Nanobody variants against a DUF6075 family protein

A glutamate on a helix of the target was the most crowded point of this site: two arginines of the binder paired with it, and a phenylalanine lay against it. The target was a DUF6075 family protein from an unclassified Clostridium, and the binder was a nanobody, a single antibody domain that holds its target mainly through three loops, CDR1 to CDR3. Structures and binding outcomes alike were computed, not measured, so whether any of these designs really binds is unknown.

Target sequence: MKFLSKEHEERFNQCILKDRTASTDVERYALFYILSGSKDIWRKGVEKFYSFENQGILKSGLRIDLCTSSRASIKLAFNLYNGATIGKDISVMDIFTSLDTENKKLALTAIEYRVMGCK
Starting nanobody sequence: QVQLVESGGGLVQAGGSLRLSCAASGFTVDVWRMEWYRQAPGKEREGVAAIFGNGHGTRYADSVKGRFTISRDNAKNTVYLQMNSLKPEDTAVYYCNVQDNNGDEDSKTYWGQGTQVTVSA

Predicted structure:
Amino acid sequence: MKFLSKEHEERFNQCILKDRTASTDVERYALFYILSGSKDIWRKGVEKFYSFENQGILKSGLRIDLCTSSRASIKLAFNLYNGATIGKDISVMDIFTSLDTENKKLALTAIEYRVMGCK
Amino acid sequence: QVQLVESGGGLVQAGGSLRLSCAASGFTVDVWRMEWYRQAPGKEREGVAAIFGNGHGTRYADSVKGRFTISRDNAKNTVYLQMNSLKPEDTAVYYCNVQDNNGDEDSKTYWGQGTQVTVSA
């Protein structure tokens, strides 16, 4: 995976280590890549969107105050994780027209990893 | 309540075979994803095999490809791991897990208690 910065990689590795994510779990890798790559999402707290105790996504986290780009990023992350469709505007174009440039880069990398695997 | 019970572990000589079972209750096994993991003493837990909903997709760790086969029987709500050509390095406690699919609700990963597999040289 190519990270946006050293800080993104460090945040991602914190999630993997805390969750004890297996290296074959491309679903959680894609999830944590997105959740750790956005400064807005990270500042809000990854624990708003993922329970390390229950090892699962927290769809209720989408109820907090989020900007349009962050909300679209999290909707995509949850869909890549287990196919979750939250709300009506989850088409490829609905998601991507809502993302800012940096979140588009995160999205494309996460999709590639999720679909093509860890290689 | 979601419950997972593994069985089928035991002691076997290298080159032998075992079939593990993971009986699931509280949801259907064809919903989205069930997985087998293993953990050897002093090592981190590693993913072994996964089977995805509708029965069309499977995924294997490189160390077990061609030797292990994951499958499921929706009528029995059970997932299997057929382990052939076993090696001493396959010795571990084997766990199954599943993530529930609650529609618009939060998800959770459920783990079984595990079944011991020991492969002697």
């Amino acid at each position: 995976m190519k990270f946006l910065s050293k800080e993104h990689e460090e945040r991602f590795n914190q999630c993997i280590l805390k969750d004890r994510t297996a290296s074959t779990d491309v679903e959680r890798y894609a999830l944590f890549y997105i959740l750790s790559g956005s400064k807005d999402i990270w500042r809000k707290g990854v624990e708003k969107f993922y329970s390390f105790e229950n090892q699962g996504i927290l769809k209720s986290g989408l109820r907090i105050d989020l900007c349009t780009s962050s909300r679209a990023s999290i909707k995509l992350a949850f869909n890549l994780y287990n196919g979750a469709t939250i709300g009506k505007d989850i088409s490829v174009m609905d998601i991507f027209t809502s993302l800012d440039t940096e979140n588009k880069k995160l999205a494309l990398t996460a999709i590639e990893y999720r679909v093509m695997g860890c290689k | 309540q979601v419950q997972l019970v593994e069985s089928g572990g035991g002691l076997v000589q290298a080159g032998g075979s075992l079939r593990l079972s993971c009986a699931a209750s509280g949801f259907t096994v064809d919903v989205w994803r069930m997985e087998w993991y293993r953990q050897a003493p002093g090592k981190e837990r590693e993913g072994v095999a996964a089977i995805f909903g509708n029965g069309h997709g499977t995924r294997y760790a490189d160390s077990v490809k061609g030797r292990f086969t994951i499958s499921r029987d929706n009528a029995k709500n059970t997932v299997y791991l057929q382990m052939n050509s076993l090696k001493p390095e396959d010795t571990a406690v084997y766990y199954c897990n599943v993530q529930d699919n609650n529609g618009d609700e939060d998800s959770k990963t459920y783990w079984g208690q595990g079944t011991q597999v020991t492969v002697s040289a």

Residues were numbered sequentially along each chain. The glutamate was the target's Glu27, held by the binder's Arg33 (CDR1) and Arg59 (CDR2) through salt bridges and by Phe52 (CDR2) through packing. The binder's CDR3 ran along a second stretch of the target, from Asn54 to Ser60. Each variant below was compared with the baseline, meaning the best design up to that point, and its mutations were kept only if it was predicted to bind better.

1. Following p.Asp104Thr, p.Asp106Ala and p.Lys108Arg, all in CDR3, binding to the target was predicted to be greatly reduced. In the baseline, Asp106 packed against the target's Leu58, and its side chain hydrogen-bonded to the backbone of Lys59 and Ser60. Asp104 only grazed Lys59 and Thr85, while Lys108 lay against Asn54. The variant's interface was not modelled reliably. Alanine has no carboxylate, so loss of the Asp106 hydrogen bonds may have contributed, though the three mutations were not separated. The baseline stayed.

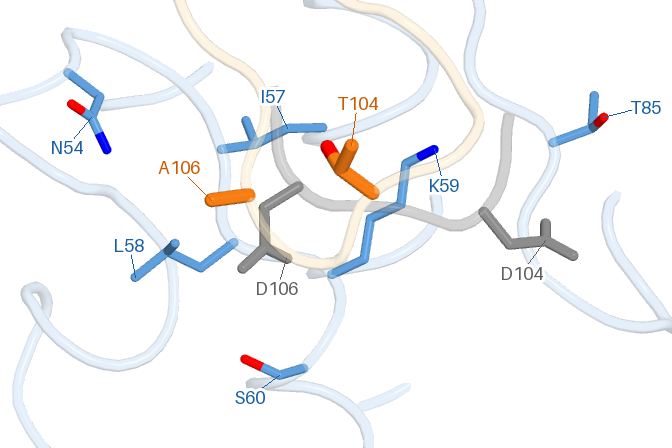
Close-up of p.Asp106Ala and p.Asp104Thr, with the old side chains in gray, the new ones in orange and target residues, including Leu58, Lys59 and Ser60, in blue. Only one of the repeated predictions is pictured each time, with dashes for its possible hydrogen bonds; only those that persist from model to model count as bonds in the text.

2. If p.Gly103Asn were engineered into this binder, the model predicted, the target would find it a far looser partner. Gly103, in CDR3, had made a hydrogen bond from its backbone to the target's Lys59. Asparagine also has a backbone to offer, so that contact alone did not account for the size of the loss, and no trustworthy pose was available to show what changed. The polar side chain, added where glycine had none, may have fitted poorly. The mutation was dropped.

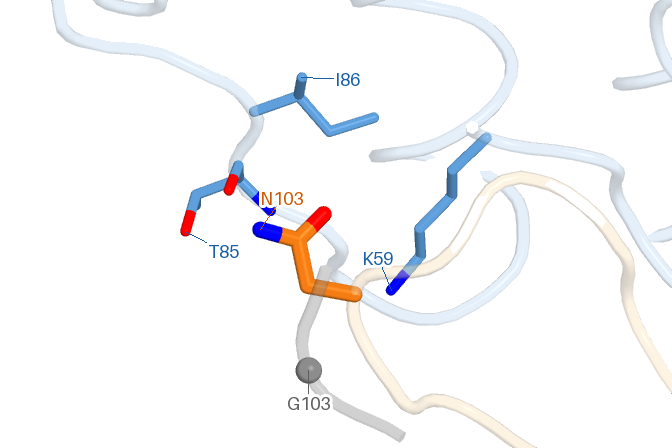
Close-up of p.Gly103Asn, laid onto the earlier design's pose, with target residues Lys59, Thr85 and Ile86.

3. Our model estimated that p.Asp106Glu, p.Ser107Gly and p.Lys108Leu, three neighbors in CDR3, greatly diminished binding. Ser107 had been tied to the target's Ile57 twice, once backbone to backbone and once from its side chain to the Ile57 backbone. Glycine keeps a backbone but has no hydroxyl, so the second tie could not be made. Glutamate at 106 kept the charge on a longer side chain, and leucine at 108 gave up a charge beside Asn54. The pose was uncertain and the shares of blame unknown. The baseline was unchanged.

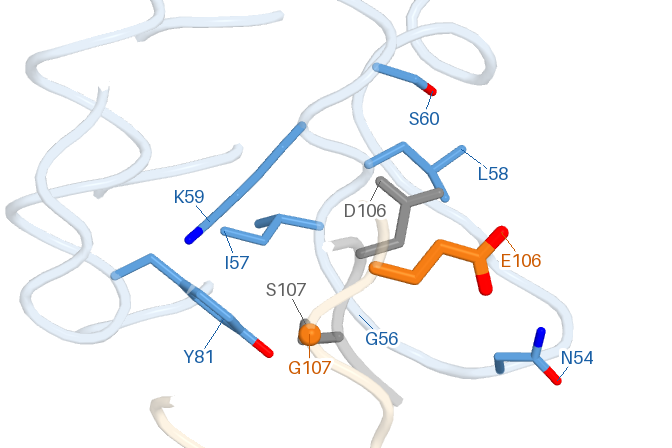
Close-up of p.Asp106Glu and p.Ser107Gly, with target residues including Ile57, Leu58, Lys59 and Ser60.

4. The p.Gly47Leu, p.Glu105Asp and p.Asp106Pro variant was predicted to engage the target far less strongly than the baseline did. Gly47, in the framework, had lightly touched the target's Ala22 and Thr24, and Glu105 had brushed Lys59. The fuller contacts belonged to Asp106, with Leu58, Lys59 and Ser60. Proline cannot replace aspartate's polar side chain, which may have mattered here, but the new interface was unresolved and the mutations came together. None was carried forward.

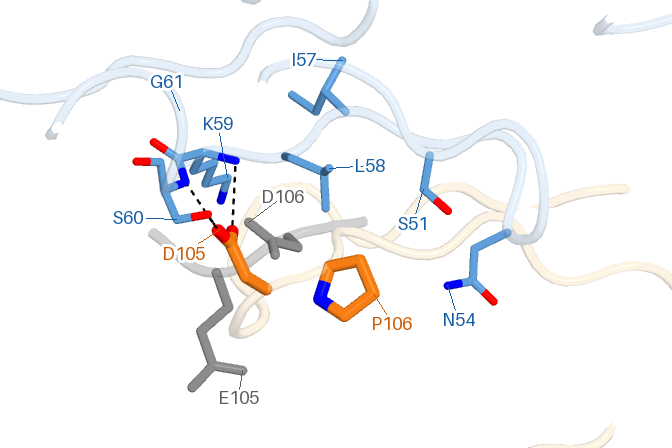
Close-up of p.Asp106Pro and p.Glu105Asp, with target residues including Asn54, Leu58, Lys59 and Ser60.

5. As a result of p.Phe52Leu, predicted affinity decreased, plainly but less drastically than in the variants above. Phe52, in CDR2, had rested its aromatic ring against the target's Glu27. Leucine is greasy too, but smaller and without a ring, so it probably covered Glu27 less well. The model gave no dependable view of the new contact. Because this mutation was made alone, the loss could be assigned to position 52. Phenylalanine was retained.

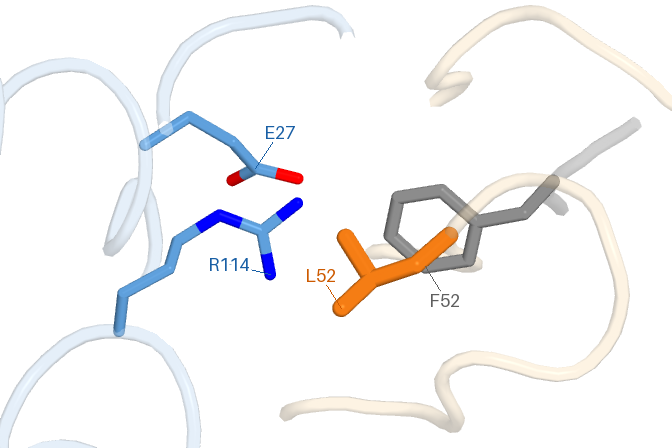
Close-up of p.Phe52Leu, with target residues Glu27 and Arg114.

6. Following p.Asp104Asn, p.Asp106Asn and p.Ser107Arg, binding to the target was predicted to be greatly reduced. Both aspartates had sat near the target's Lys59, Asp104 lightly and Asp106 through a hydrogen bond to its backbone. Asparagine is similar in size but neutral, so the variant gave up two negative charges close to a lysine, a likely cost. It also put a long, charged arginine where small Ser107 had bonded to Ile57. With no reliable pose, these effects could not be told apart. The baseline stood.

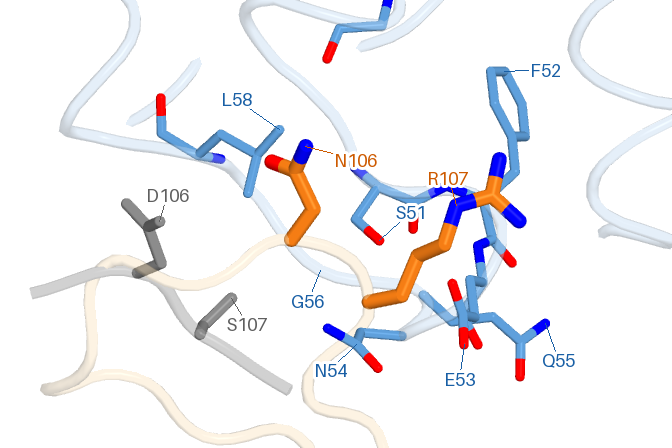
Close-up of p.Asp106Asn and p.Ser107Arg, laid onto the earlier design's pose, with target residues including Asn54, Gln55, Gly56 and Leu58.

7. If p.Phe52Tyr, p.Gly103Trp and p.Ser107Glu were engineered into this binder, the prediction was that the target would find it a far looser partner. Tyrosine kept the ring that had faced Glu27 and added a hydroxyl. The other two changes were more drastic: tryptophan replaced the glycine whose backbone had bonded to Lys59, and glutamate replaced the serine bonded to Ile57. Both newcomers were much bulkier than the residues they replaced, and crowding was a plausible cause. The contacts were not modelled with confidence, and all three mutations were set aside.

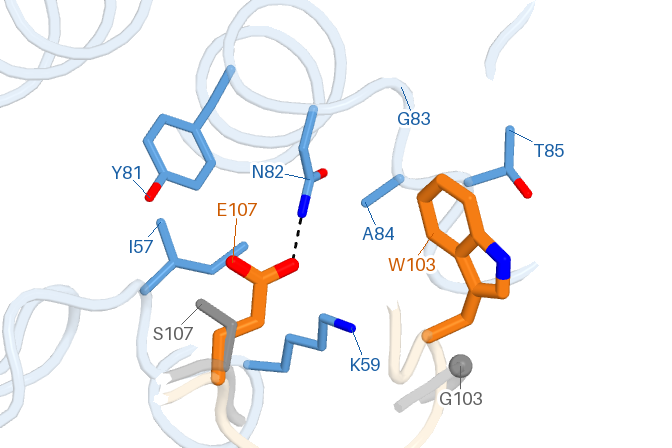
Close-up of p.Ser107Glu and p.Gly103Trp, with target residues including Ile57, Lys59, Tyr81 and Asn82.

8. Our model estimated that p.Gln99Glu greatly boosted binding. Gln99, in CDR3, had hydrogen-bonded to the target's Tyr81 and packed against it. Glutamate, nearly the same size, kept both contacts and formed a salt bridge with the target's Arg28. The binder's Trp32, in CDR1, also came to rest on Glu27. The gain probably came from placing a negative charge beside a positive one that neutral glutamine had left unpaired. This was a single mutation, so the credit was its own. Glu99 joined the baseline.

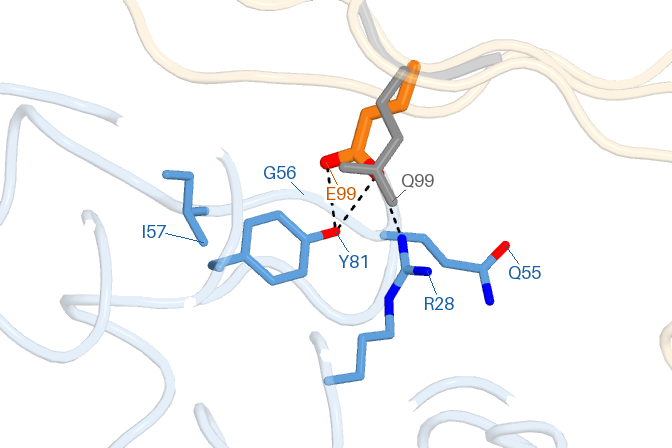
Close-up of p.Gln99Glu, with target residues including Arg28 and Tyr81.

9. The p.Gly53Ile, p.Ser107Thr and p.Lys108Arg variant was predicted to engage the target more strongly than the baseline did. Threonine kept both of serine's hydrogen bonds to the Ile57 backbone and now packed against Ile57 as well, plausibly through its extra methyl group. Arg108 lay against Asn54 just as the lysine had. Position 53, in CDR2, had no lasting contact with the target before or after. Threonine thus brought the only visible gain among the three, but they were not tested apart. All three were carried forward.

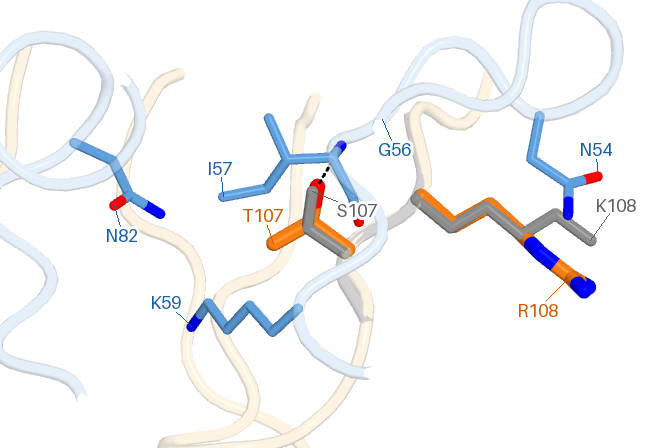
Close-up of p.Ser107Thr and p.Lys108Arg, with target residues including Asn54, Ile57 and Lys59.

10. As a result of p.Phe52Ala, p.Asp104Phe and p.Arg108Asn, predicted affinity decreased greatly. Alanine left little side chain to cover Glu27, which probably hurt. Phenylalanine replaced a charged residue that had skimmed Lys59 and Thr85, and asparagine was shorter than the arginine lying on Asn54. The model offered no firm picture of the new interface, so the damage could not be shared out among the mutations. The baseline kept Phe52, Asp104 and Arg108.

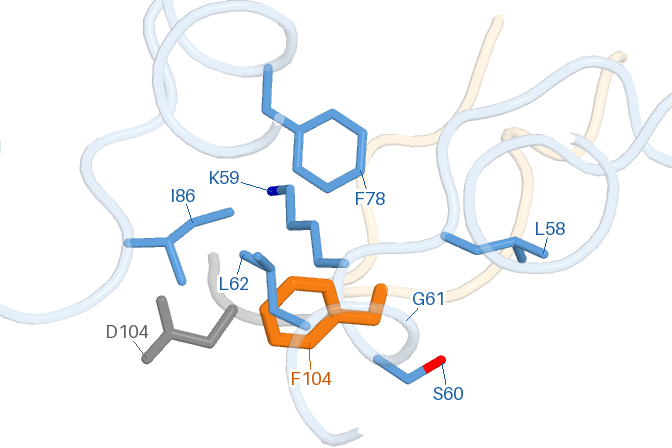
Close-up of p.Asp104Phe, laid onto the earlier design's pose, with target residues including Leu58, Lys59 and Ile86.

11. Following p.Glu105Pro, binding to the target was predicted to be reduced, a plain loss rather than a large one. The proline itself touched Lys59 more firmly than glutamate had. Its neighbors paid for it: Gly103 lost its backbone hydrogen bond to Lys59, and Asp106 lost its hydrogen bonds to Ser60. Proline is rigid, and it may have shifted the loop enough to break them. This mutation was made alone, so the loss was its own. Glu105 was kept.

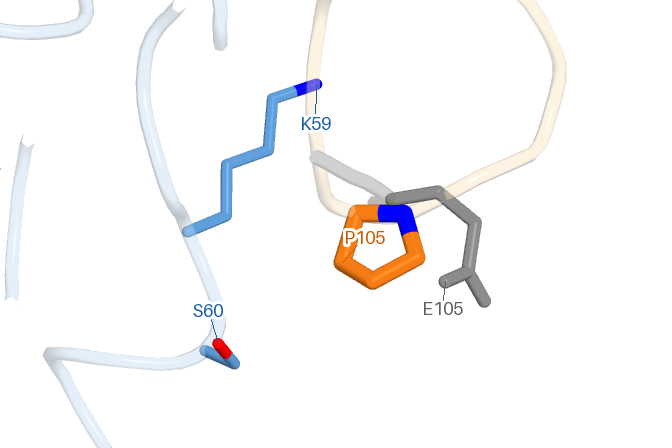
Close-up of p.Glu105Pro, with target residues Lys59 and Ser60.

12. If p.Gly47Leu, p.Asp106Glu and p.Thr107Ile were engineered into this binder, the model expected the target to find it a far looser partner. Isoleucine resembles threonine in shape but has no hydroxyl, so it could not repeat the side-chain hydrogen bond to the Ile57 backbone. That was one likely cost. Glutamate had again replaced Asp106, and leucine Gly47, each already part of a losing combination. The pose was too uncertain to say which mutation did most harm. The baseline was left alone.

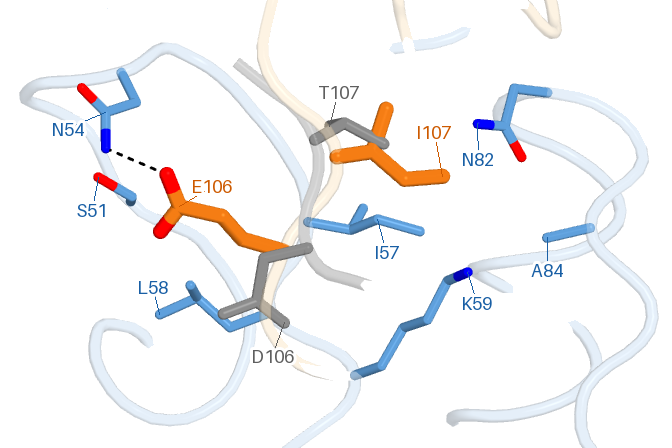
Close-up of p.Asp106Glu and p.Thr107Ile, with target residues including Asn54, Ile57, Leu58 and Lys59.

13. Our model estimated that p.Phe52Ile, p.Glu99Met and p.Arg108Met greatly diminished binding. Here the new contacts could be read. Met99 lost the salt bridge with Arg28 and the hydrogen bond to Tyr81, keeping only glancing touches. Ile52 merely skimmed Glu27, and Met108 found nothing steady. A new hydrogen bond from the binder's Asn101 to the Asn82 backbone did not make up for this. Uncharged methionine cannot pair with Arg28, probably a large part of the loss, though not an isolated one. Glu99 stayed.

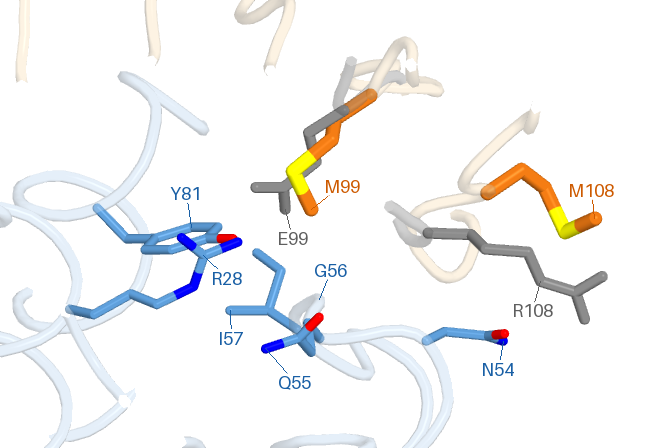
Close-up of p.Glu99Met and p.Arg108Met, with target residues including Arg28, Asn54 and Tyr81.

14. The p.Phe52Thr, p.Gly103Thr and p.Arg108Lys variant was predicted to engage the target far less strongly than the baseline did. Much of the interface survived: Thr103 still bonded to Lys59 through its backbone, Asn102 added a similar bond, and Lys108 still lay on Asn54. The visible loss was at position 52, where small threonine only grazed Glu27. That pointed to the missing aromatic ring, without proving it. The contacts did not fully explain so large a drop. No mutation was kept.

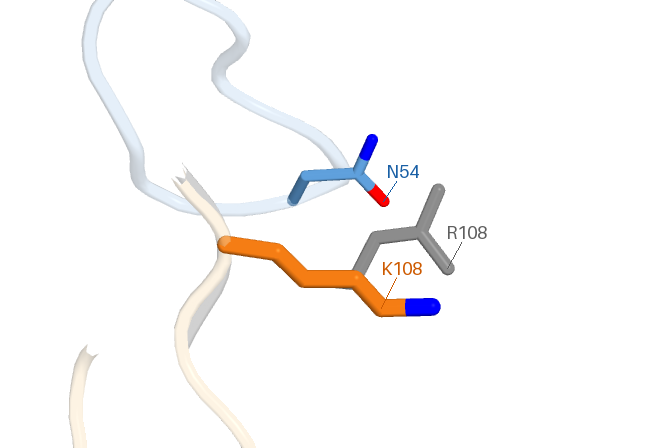
Close-up of p.Arg108Lys, with target residue Asn54.

15. As a result of p.Gly47Asp, p.Glu99Tyr and p.Thr107Asn, predicted affinity decreased greatly. Tyrosine is polar and aromatic but carries no negative charge, so the salt bridge from position 99 to Arg28 could not form, a probable cause. Asparagine replaced the threonine bonded to Ile57, and aspartate put a charge where Gly47 had lightly touched Ala22 and Thr24. No reliable pose showed how the three combined. The baseline remained.

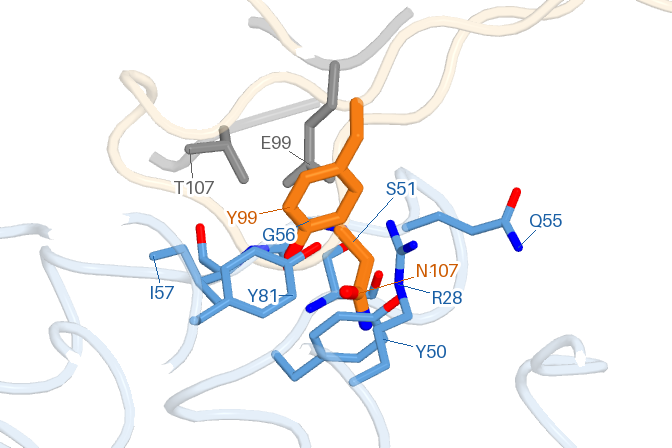
Close-up of p.Glu99Tyr and p.Thr107Asn, laid onto the earlier design's pose, with target residues including Arg28, Ile57 and Tyr81.

16. Following p.Val29Gly, p.Asn54Gly and p.Gly103Pro, binding to the target was predicted to be enhanced. Positions 29 (CDR1) and 54 (CDR2) had no lasting contact with the target before or after. Pro103 lost the backbone hydrogen bond to Lys59 and only skimmed it, but neighboring Asn102 formed such a bond instead. The binder's Arg45 also no longer sat near the target's Arg20, which may have eased a repulsion between like charges. The contacts did not show which mutation helped. All three entered the baseline.

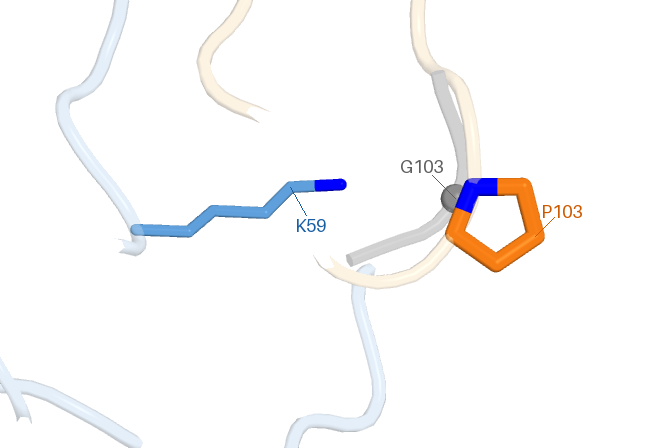
Close-up of p.Gly103Pro, with target residue Lys59.

17. If p.Pro103Asp, p.Thr107Val and p.Arg108Lys were engineered into this binder, the model predicted that the target would find it a far looser partner. Asp103 regained a backbone hydrogen bond to Lys59, and Lys108 held its place on Asn54. Val107 packed against Gly56 and Ile57 and kept the backbone pairing, but lost the side-chain hydrogen bond, as expected without a hydroxyl. Elsewhere, Trp32 came away from Glu27, and Glu105 lost its backbone bond to Lys59. These losses fitted the direction of the result, not clearly its size. The baseline held.

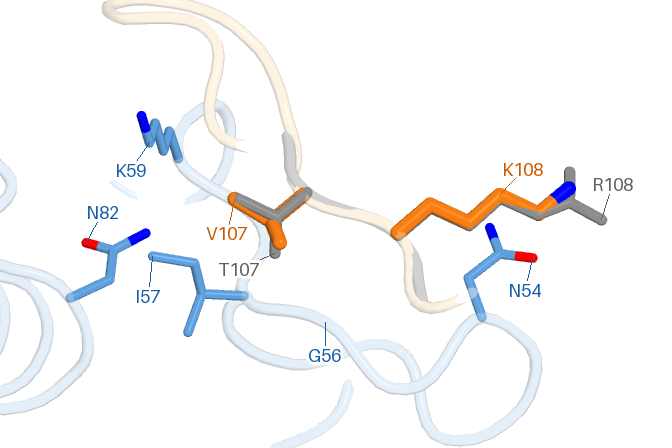
Close-up of p.Thr107Val and p.Arg108Lys, with target residues including Asn54, Gly56, Ile57 and Lys59.

18. Our model estimated that p.Phe52Asp, p.Asp106Glu and p.Thr109Asn greatly diminished binding. Asp52 formed a salt bridge with the target's Arg114 but gave up Glu27, whose like charge probably disfavored it. Glu106 held no steady contact, losing Leu58, Lys59 and Ser60. Thr109 had bonded to Arg28 and Asn54 and packed on Gln55; Asn109 kept only a hydrogen bond to the Gln55 backbone. Trp32 shifted from Glu27 and Tyr81 to Gly83, and Arg108 left Asn54. With so much changed together, no single mutation could be blamed. The baseline was retained.

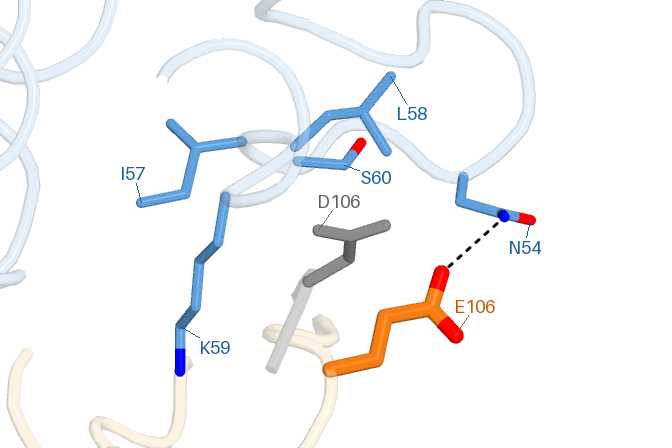
Close-up of p.Asp106Glu, with target residues including Leu58, Lys59 and Ser60.

The best design was therefore the baseline set by the sixteenth variant. It carried p.Val29Gly, p.Gly53Ile, p.Asn54Gly, p.Gln99Glu, p.Gly103Pro, p.Ser107Thr and p.Lys108Arg, and was predicted to bind far more strongly than the starting nanobody.

Final nanobody sequence: QVQLVESGGGLVQAGGSLRLSCAASGFTGDVWRMEWYRQAPGKEREGVAAIFIGGHGTRYADSVKGRFTISRDNAKNTVYLQMNSLKPEDTAVYYCNVEDNNPDEDTRTYWGQGTQVTVSA

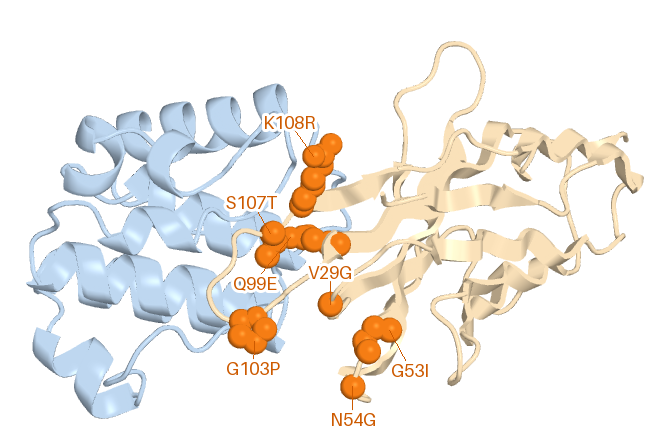
The whole final complex, with the target in pale blue, the binder in pale orange and the side chains that differ from the start as orange spheres.

What this target wants from a binder, as far as the predictions go, began with charge. They favored an acid at position 99, where glutamate alone brought a large gain by meeting Arg28; methionine and tyrosine there appeared only in losing combinations. Arg33 and Arg59, never varied, supplied the positive charge facing Glu27. Beside them, position 52 favored phenylalanine: leucine alone was worse, and every other replacement belonged to a losing group.

Along Asn54 to Ser60, the predictions favored aspartate at 106, since alanine, asparagine, proline and the longer glutamate all came in losing variants, though never alone. Position 107 favored a small side chain with a hydroxyl, with threonine in an improved combination. At 108, arginine was accepted and lysine kept the same contact, whereas leucine, methionine and asparagine appeared only in losers. Position 105 was better left as glutamate than made proline. Position 103 was less clear: asparagine alone was much worse, yet proline was accepted in company.

The predictions advised against removing the charge at 99, shrinking the ring at 52, or trading the short acid at 106 or the hydroxyl at 107 for bulk or grease. The lessons from single mutations, at 52, 99, 103 and 105, were the firmest; the rest remained tentative.